The binder covers two kinds of surface on its target, a bacterial lipoprotein with a Yx(FWY)xxD motif: a largely helical stretch rich in leucine and alanine, and a neighboring patch of loops and strands with many acidic side chains. The binder has 92 residues in three helices, and it meets the target mainly through the first and third.

Target sequence: MKTITAALAALLLSTAASFAAEAWKEAEVNGTKIYTDANGMTLYTYDKDEKGKTNCYDKCATNWPPLKAKAGAKADDEWSVVDRTDGTKMWAYDGKPVYTFIKDKKAGDVTGDGVAGVWHVVKAD

Starting binder: SIAEETMQEIRQSNQLAKQLEQQYKDQKLKQKLQKAQKLMQEFIKLYQQFKQLKQQGASKKERRKVMRQMRKVAAKLVKVQKEAIQILEELQ

A model of the two together, with the target as the first chain:
């Protein structure tokens, strides 16, 4: 009886399920391949961030929501996990933390590219 | 890496699936466990290809192609394993 219960738990493949469910997607906008979140919303980097460290908090993070990484999320080739000071985690691409932009209203919007000269779309090349 | 942890989980699950296949005679369960084992073997082959590409310094495009294949196989495997779990629960 305990063996069957343990067998059911061991068959769940929870890590494989997390691996199969990407938090990002590739999309093409105006002939350029970019990265988006799972809903198709464009991802951006912030020049004032450091490799593996976000400096975007408070109003910055309100306007540019971090791409959240679930607790237990692990690095995945070009994608890594960055800790935030509130204990939450976010994704980084090539070590650069990534964000969406609140003024983008639908999939395919790239209105955050070039904002303040420090926000840039994440290209998937 | 999550791919390496997935690989470790799959190796453990494959051993259990073989044991359950020998223990139970239900044809629906056996068919699901056999399909799961084939998908696990496919994932293992893809994972080795991915590791070889990383070791060789292969391009991002080449690595992404294999990684996408690994994710597709993992998704199929998760579905088949959930079906096997449902059958196993019904046999209780």
């Amino acid at each position: 009886m305990k063996t069957i219960t343990a067998a059911l738990a061991a068959l769940l493949l929870s890590t494989a399920a997390s691996f199969a469910a990407e938090a990002w997607k590739e999309a093409e906008v105006n002939g350029t391949k970019i990265y988006t979140d799972a809903n198709g919303m464009t991802l951006y980097t912030y020049d004032k961030d450091e490799k593996g460290k976000t400096n975007c908090y408070d109003k910055c993070a309100t306007n540019w929501p971090p791409l959240k990484a679930k607790a237990g999320a692990k690095a995945d080739d070009e994608w890594s996990v960055v800790d935030r000071t509130d204990g939450t985690k976010m994704w980084a691409y090539d070590g650069k933390p990534v964000y969406t932009f609140i003024k983008d209203k639908k999939a395919g919007d790239v209105t955050g590219d070039g904002v303040a000269g420090v926000w840039h779309v994440v290209k998937a090349d | 890496s999550i791919a390496e942890e997935t690989m470790q989980e799959i190796r453990q699950s494959n051993q259990l699936a073989k044991q359950l296949e020998q223990q139970y005679k239900d044809q629906k369960l056996k068919q699901k466990l056999q399909k799961a084992q084939k998908l696990m073997q496919e994932f293992i082959k893809l994972y080795q290809q991915f590791k070889q590409l990383k070791q060789q310094g292969a391009s991002k495009k080449e690595r992404r192609k294999v990684m996408r294949q690994m994710r597709k196989v993992a998704a199929k495997l998760v579905k088949v394993q959930k079906e096997a779990i449902q059958i196993l629960e019904e046999l209780q």

Every structure and binding outcome here comes from calculation, not experiment. Each variant is made from the running best and compared with it, and its swaps are carried forward only where stated. Residues belong to the binder unless identified as the target's.

## Variant 1: the end of helix 3

What does Glu89→Ser do?

Result: Predicted affinity holds steady. Glu89 rests against target Leu8, which the shorter serine only grazes, so this contact seems to matter little.

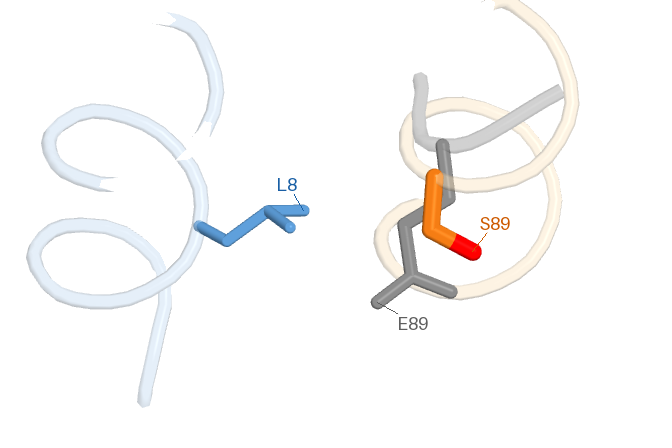
Glu89→Ser beside target Leu8, with the old side chain gray, the new one orange and the target's residues blue. Throughout, dashed lines are the polar contacts of just the one model drawn; the text goes by what most predictions agree on, which may be fewer bonds.

## Variant 2: one base for another

How does Arg71→Lys fare?

Result: The modelled interaction gets stronger, and this becomes the running best. Like arginine, lysine forms salt bridges with target Glu22 and Asp76, lies against target Phe19 and hydrogen-bonds to its backbone. It also packs against target Ala20, suggesting a snugger fit, although Arg64 loses its salt bridge to target Glu78.

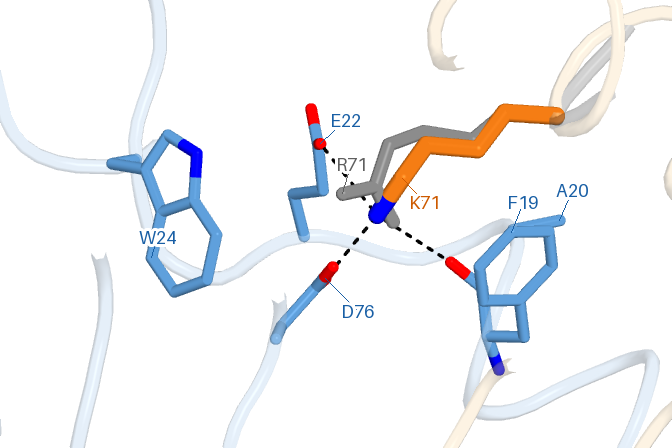
Arg71→Lys with target Phe19, Ala20, Glu22 and Asp76.

## Variant 3: helices 1 and 3

What follows from Ala3→Asn + Arg63→Trp + Ala75→His?

Result: The calculation strongly disfavors them and finds no reliable binding arrangement. Tryptophan cannot replace Arg63's salt bridges to target Asp77 and Glu78, and asparagine brings a polar group near target Phe19. Either could contribute, as could histidine's bulk near target Ala20.

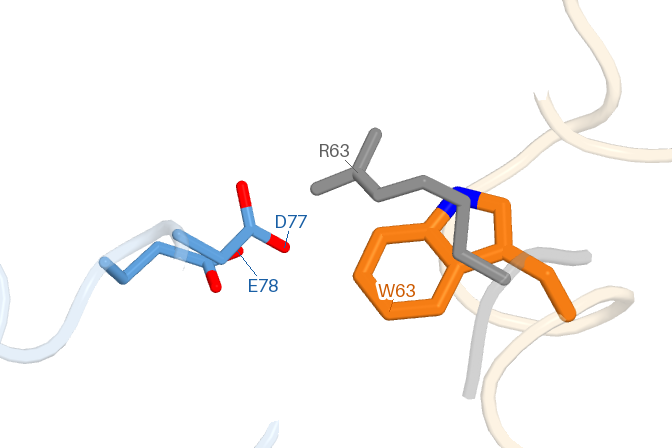
Arg63→Trp with target Asp77 and Glu78.

## Variant 4: a shorter amide

Does Gln81→Asn make a difference?

Result: Hardly any in silico. Asparagine still sits against target Leu11 and Leu13 and adds a hydrogen bond to the backbone of the former. Small losses, including Leu20's contact with target Leu11, may offset that.

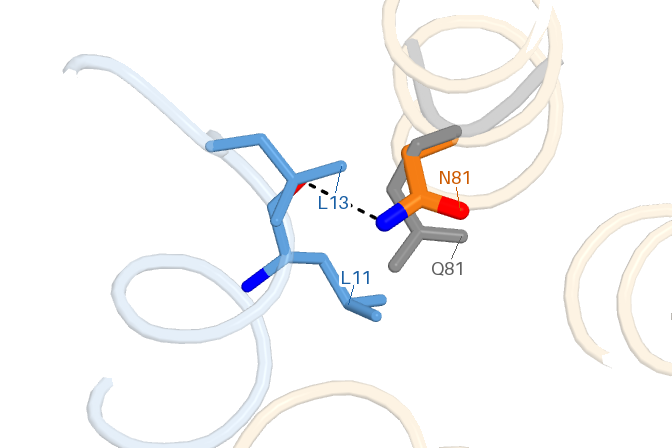
Gln81→Asn with target Leu11 and Leu13.

## Variant 5: two charges and a leucine

What about Glu5→Pro + Lys60→Ile + Leu77→Tyr?

Result: They are expected to hurt badly, and the complex cannot be modelled with confidence. The swaps remove the charges that pair Glu5 with target Lys74 and Lys60 with target Asp94. Proline may also distort helix 1, and tyrosine may crowd target Leu13.

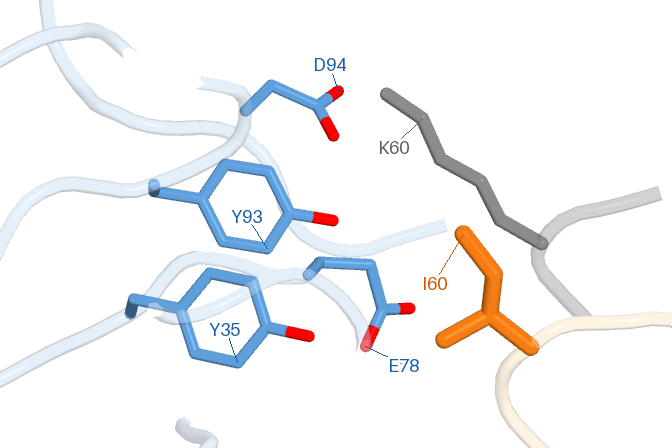
Lys60→Ile with target Tyr35, Glu78, Tyr93 and Asp94.

## Variant 6: the first residue

Does Ser1→Ile matter?

Result: It underperforms severely in silico, leaving no dependable model of the complex. Ser1 only brushes target Ala75, so the contacts do not explain this.

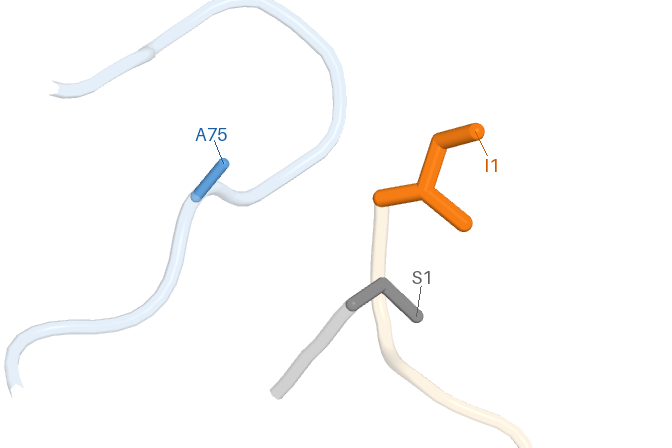
Ser1→Ile beside target Ala75.

## Variant 7: a pair of arginines

What happens with Arg64→Lys + Arg68→Lys?

Result: The modelled interaction is about as strong as before. Lys64 keeps the links to target Tyr35 and Asp125, giving up a hydrogen bond to target Tyr93 for a salt bridge to target Glu26. Lys68 retains its own bridge to that glutamate. Either base appears to suit this acidic patch.

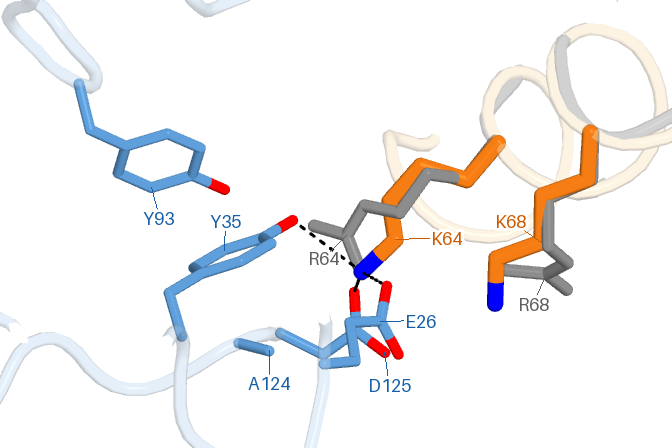
Arg64→Lys + Arg68→Lys with target Glu26, Tyr35, Tyr93 and Asp125.

## Variant 8: an acid and a ring

How does Lys71→Glu + Leu88→Tyr compare?

Result: Predicted affinity falls steeply, with no credible bound model. Glutamate would face target Glu22 and Asp76, turning attraction into repulsion. That is a likely cause, though replacing Leu88 beside target Leu8 may add to it.

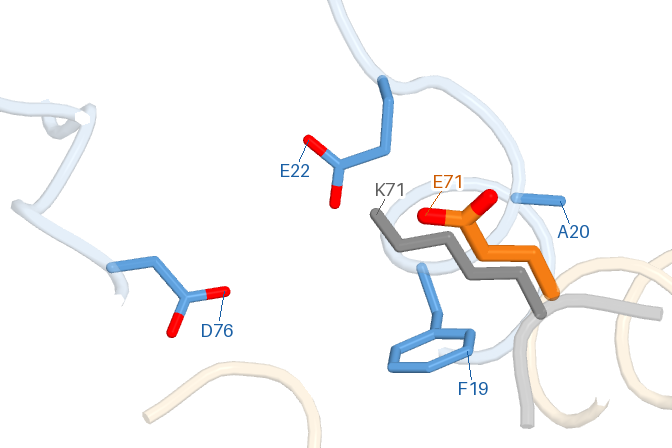
Lys71→Glu with target Phe19, Ala20, Glu22 and Asp76.

## Variant 9: both target surfaces

What comes of Leu16→Val + Lys60→Glu + Arg64→Ile?

Result: This set is heavily disfavored by the calculation, which cannot place the binder reliably. Valine may not reach target Ala7, Ala10 and Leu11 as leucine does. Glu60 would repel target Asp94, and Ile64 cannot supply arginine's hydrogen bonds or salt bridge.

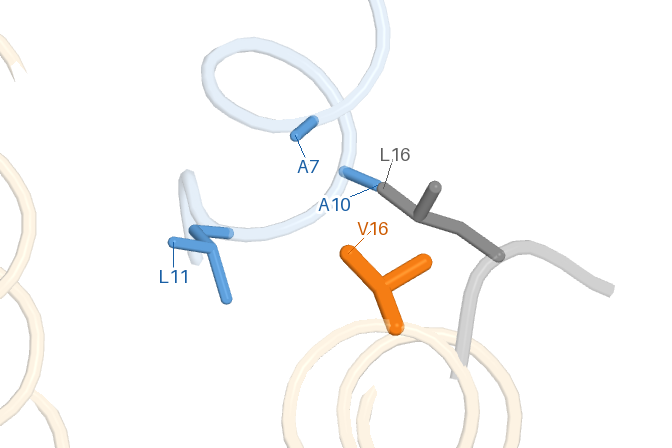
Leu16→Val with target Ala7, Ala10 and Leu11.

## Variant 10: an alanine and two bases

What is the effect of Ala3→Ile + Lys61→Arg + Arg68→Lys?

Result: The trio outperforms the running best in silico and takes its place. Isoleucine offers target Phe19 more nonpolar surface than alanine, Arg61 just reaches target Asp125, and Lys68 preserves the bridge to target Glu26. Better packing is plausible, but no single swap can be credited.

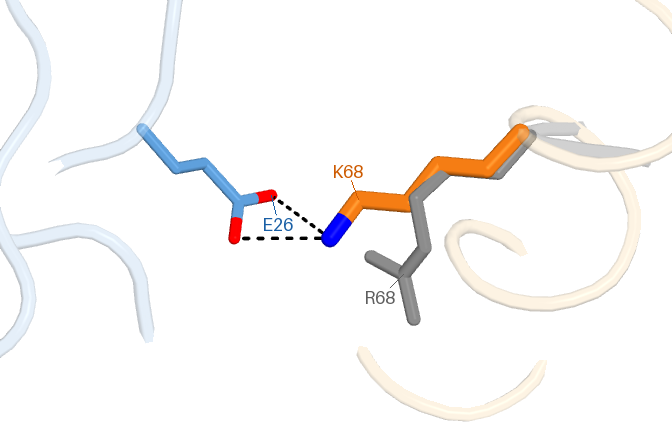
Arg68→Lys beside target Glu26.

## Variant 11: a flexible side chain

Does Ile85→Met change anything?

Result: Predicted affinity barely moves. Ile85 nestles against target Leu8, Leu11 and Leu12, whereas methionine makes no lasting contact. That packing therefore looks dispensable.

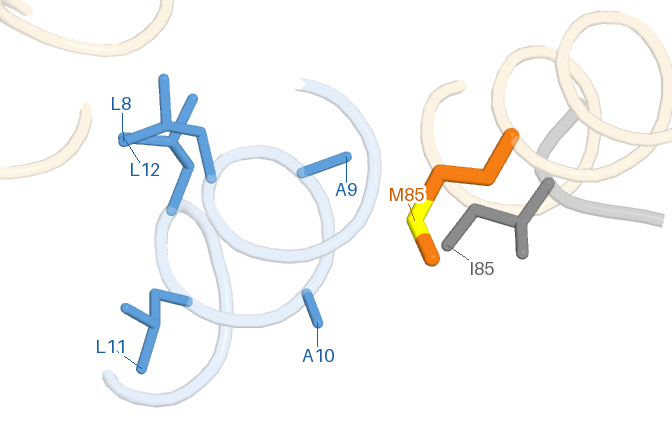
Ile85→Met with target Leu8, Leu11 and Leu12.

## Variant 12: three interface positions

How does Glu9→Pro + Arg63→Gln + Ile85→Val do?

Result: The modelled interaction gets far weaker, and no trustworthy complex emerges. Glu9 hydrogen-bonds to the backbone of target Ser14, Thr15 and Ala16, a role proline cannot fill. Glutamine also lacks Arg63's charge. Given variant 11, valine is the least likely cause.

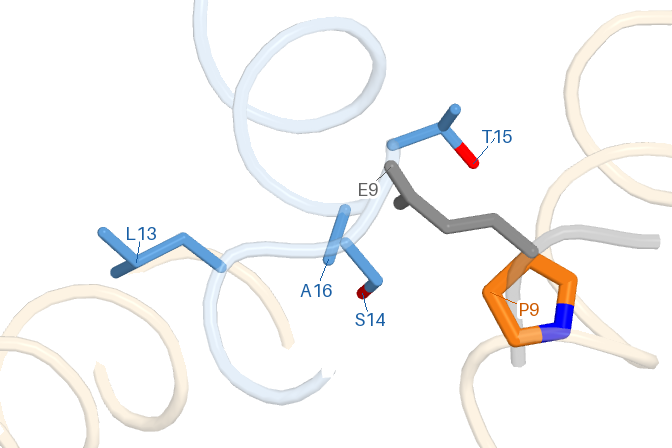
Glu9→Pro with target Leu13, Ser14, Thr15 and Ala16.

## Variant 13: an isomer

Is Ile2→Leu an even trade?

Result: No, predicted affinity falls. Leucine keeps the packing against target Phe19 and Asp76 and the backbone hydrogen bond to target Ala75, but loses touch with target Ser18. Isoleucine's branching seems to fit this corner better.

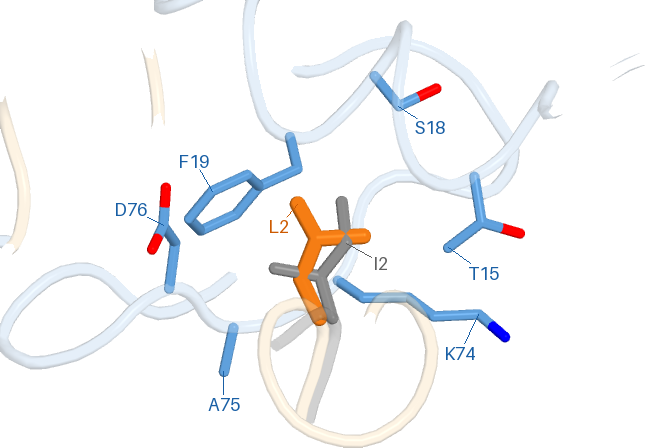
Ile2→Leu with target Ser18, Phe19, Ala75 and Asp76.

## Variant 14: a charge on helix 1

What does Glu5→Lys bring?

Result: It is expected to hurt a great deal. The new side chain still lies against target Lys74, but the salt bridge is gone and like charges now meet. This lone swap argues for an acid here.

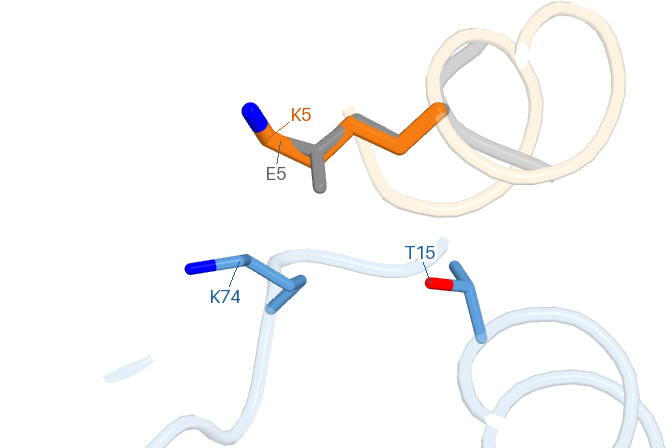
Glu5→Lys with target Thr15 and Lys74.

## Variant 15: farther along helix 1

And Gln23→Met?

Result: The calculation shows no real preference, probably because neither side chain stays in contact with the target.

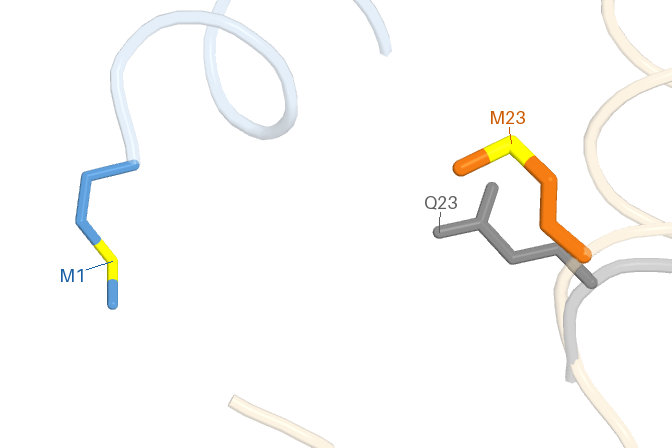
Gln23→Met with target Met1.

## Variant 16: a base and a hydroxyl

Where does Glu9→Arg + Ile85→Thr lead?

Result: Predicted affinity drops sharply. Arginine touches target Thr15 but makes none of Glu9's hydrogen bonds, and threonine gives up Ile85's packing. Leu16 and Leu20 also lose target Leu11, and Leu77 loses target Leu13. Since variant 11 tolerates lost contacts at position 85, the swap at 9 is the stronger suspect.

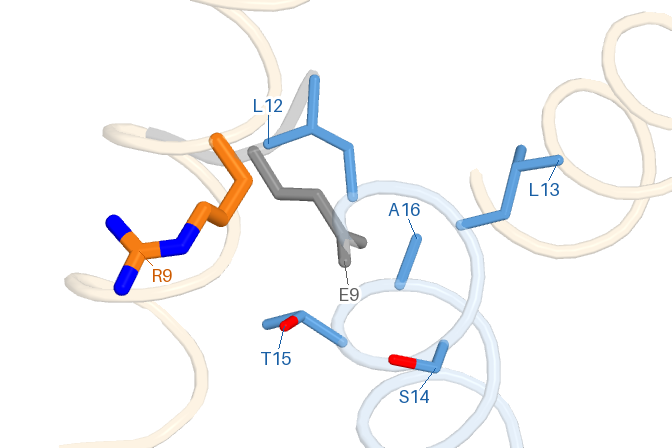
Glu9→Arg with target Leu13, Ser14, Thr15 and Ala16.

## Variant 17: a threonine and a leucine

What happens with Thr6→Asn + Leu77→Ile?

Result: The pair underperforms badly in silico, without a convincing bound structure. Thr6 fits against target Ala16 and Phe19, and Leu77 against target Leu13. Asparagine may be too polar, or isoleucine the wrong shape.

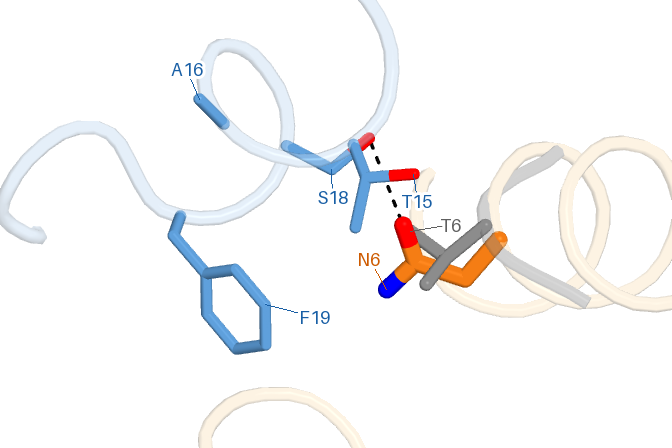
Thr6→Asn with target Ala16 and Phe19.

## Variant 18: shorter side chains

How does Glu5→Asp + Met67→Leu fare?

Result: Predicted affinity rises markedly, giving a new running best. Aspartate keeps the salt bridge to target Lys74, and leucine keeps the packing against target Phe19 and Asp77. Less flexible side chains may cost less to hold in place, but the contacts do not explain the gain: Arg63 and Arg64 even lose bridges to target Glu78 and Glu26, respectively.

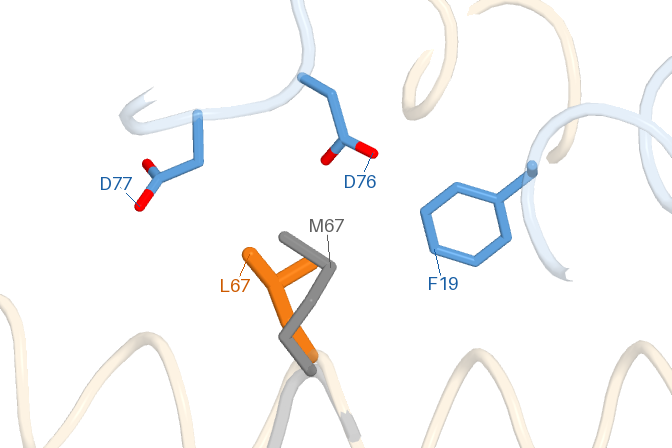
Met67→Leu with target Phe19, Asp76 and Asp77.

## Variant 19: an isomer and two amides

What does Ile2→Leu + Ser13→Asn + Met70→Gln do?

Result: The modelled interaction gets weaker. Asn13 keeps serine's hydrogen bond to the backbone of target Ala10 and adds contact with target Leu11 and Leu13. However, Leu2 misses target Ser18 and Asp76, and Gln70 sets a polar group against target Phe19. Ile2→Leu is disfavored alone, so it may account for the decline.

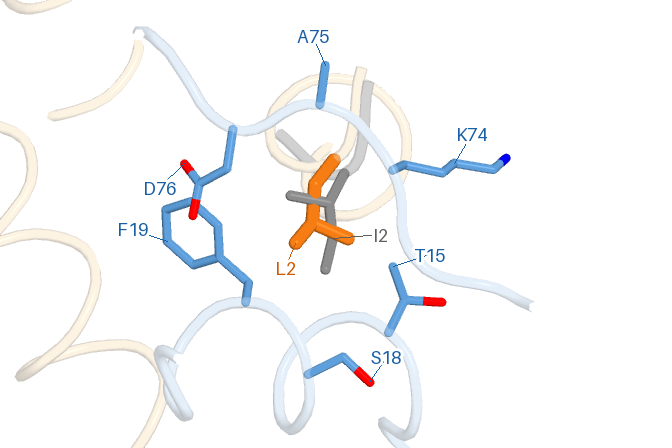
Ile2→Leu with target Ser18, Phe19, Ala75 and Asp76.

## The overall best

Variant 18 is the best design, predicted to bind far better than the start. It carries Ala3→Ile + Glu5→Asp + Lys61→Arg + Met67→Leu + Arg68→Lys + Arg71→Lys.

Final binder: SIIEDTMQEIRQSNQLAKQLEQQYKDQKLKQKLQKAQKLMQEFIKLYQQFKQLKQQGASKRERRKVLKQMKKVAAKLVKVQKEAIQILEELQ

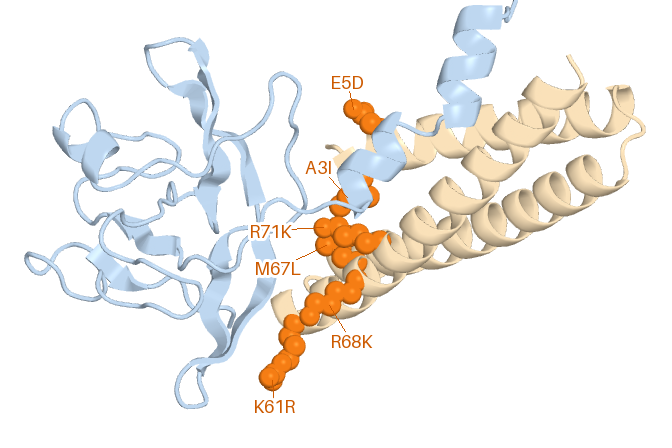
The final complex, with the target pale blue, the binder pale orange and the side chains that differ from the start as orange spheres.

## What this target wants

The predictions favor a largely nonpolar cradle for target Phe19, built from Ile2, Ile3, Thr6, Phe43, Leu67, Met70 and Ala74, with isoleucine preferred over leucine at position 2. Leu16, Leu77 and Val78 cover the target's neighboring leucines and alanines.

On helix 1, they favor an acid at position 5 facing target Lys74, and Glu9 to hydrogen-bond with the target's backbone. On helix 3, they favor bases at 60, 63, 64, 68 and 71 facing the acidic patch, with lysine preferred at 71. Much of this evidence comes from combined swaps, so it is firmest at positions 2, 5 and 71.

Positions 23, 81, 85 and 89 tolerate the single swaps tried there. The calculations advise against isoleucine at position 1, prolines in helix 1, and removing or reversing the charges that complement the target's.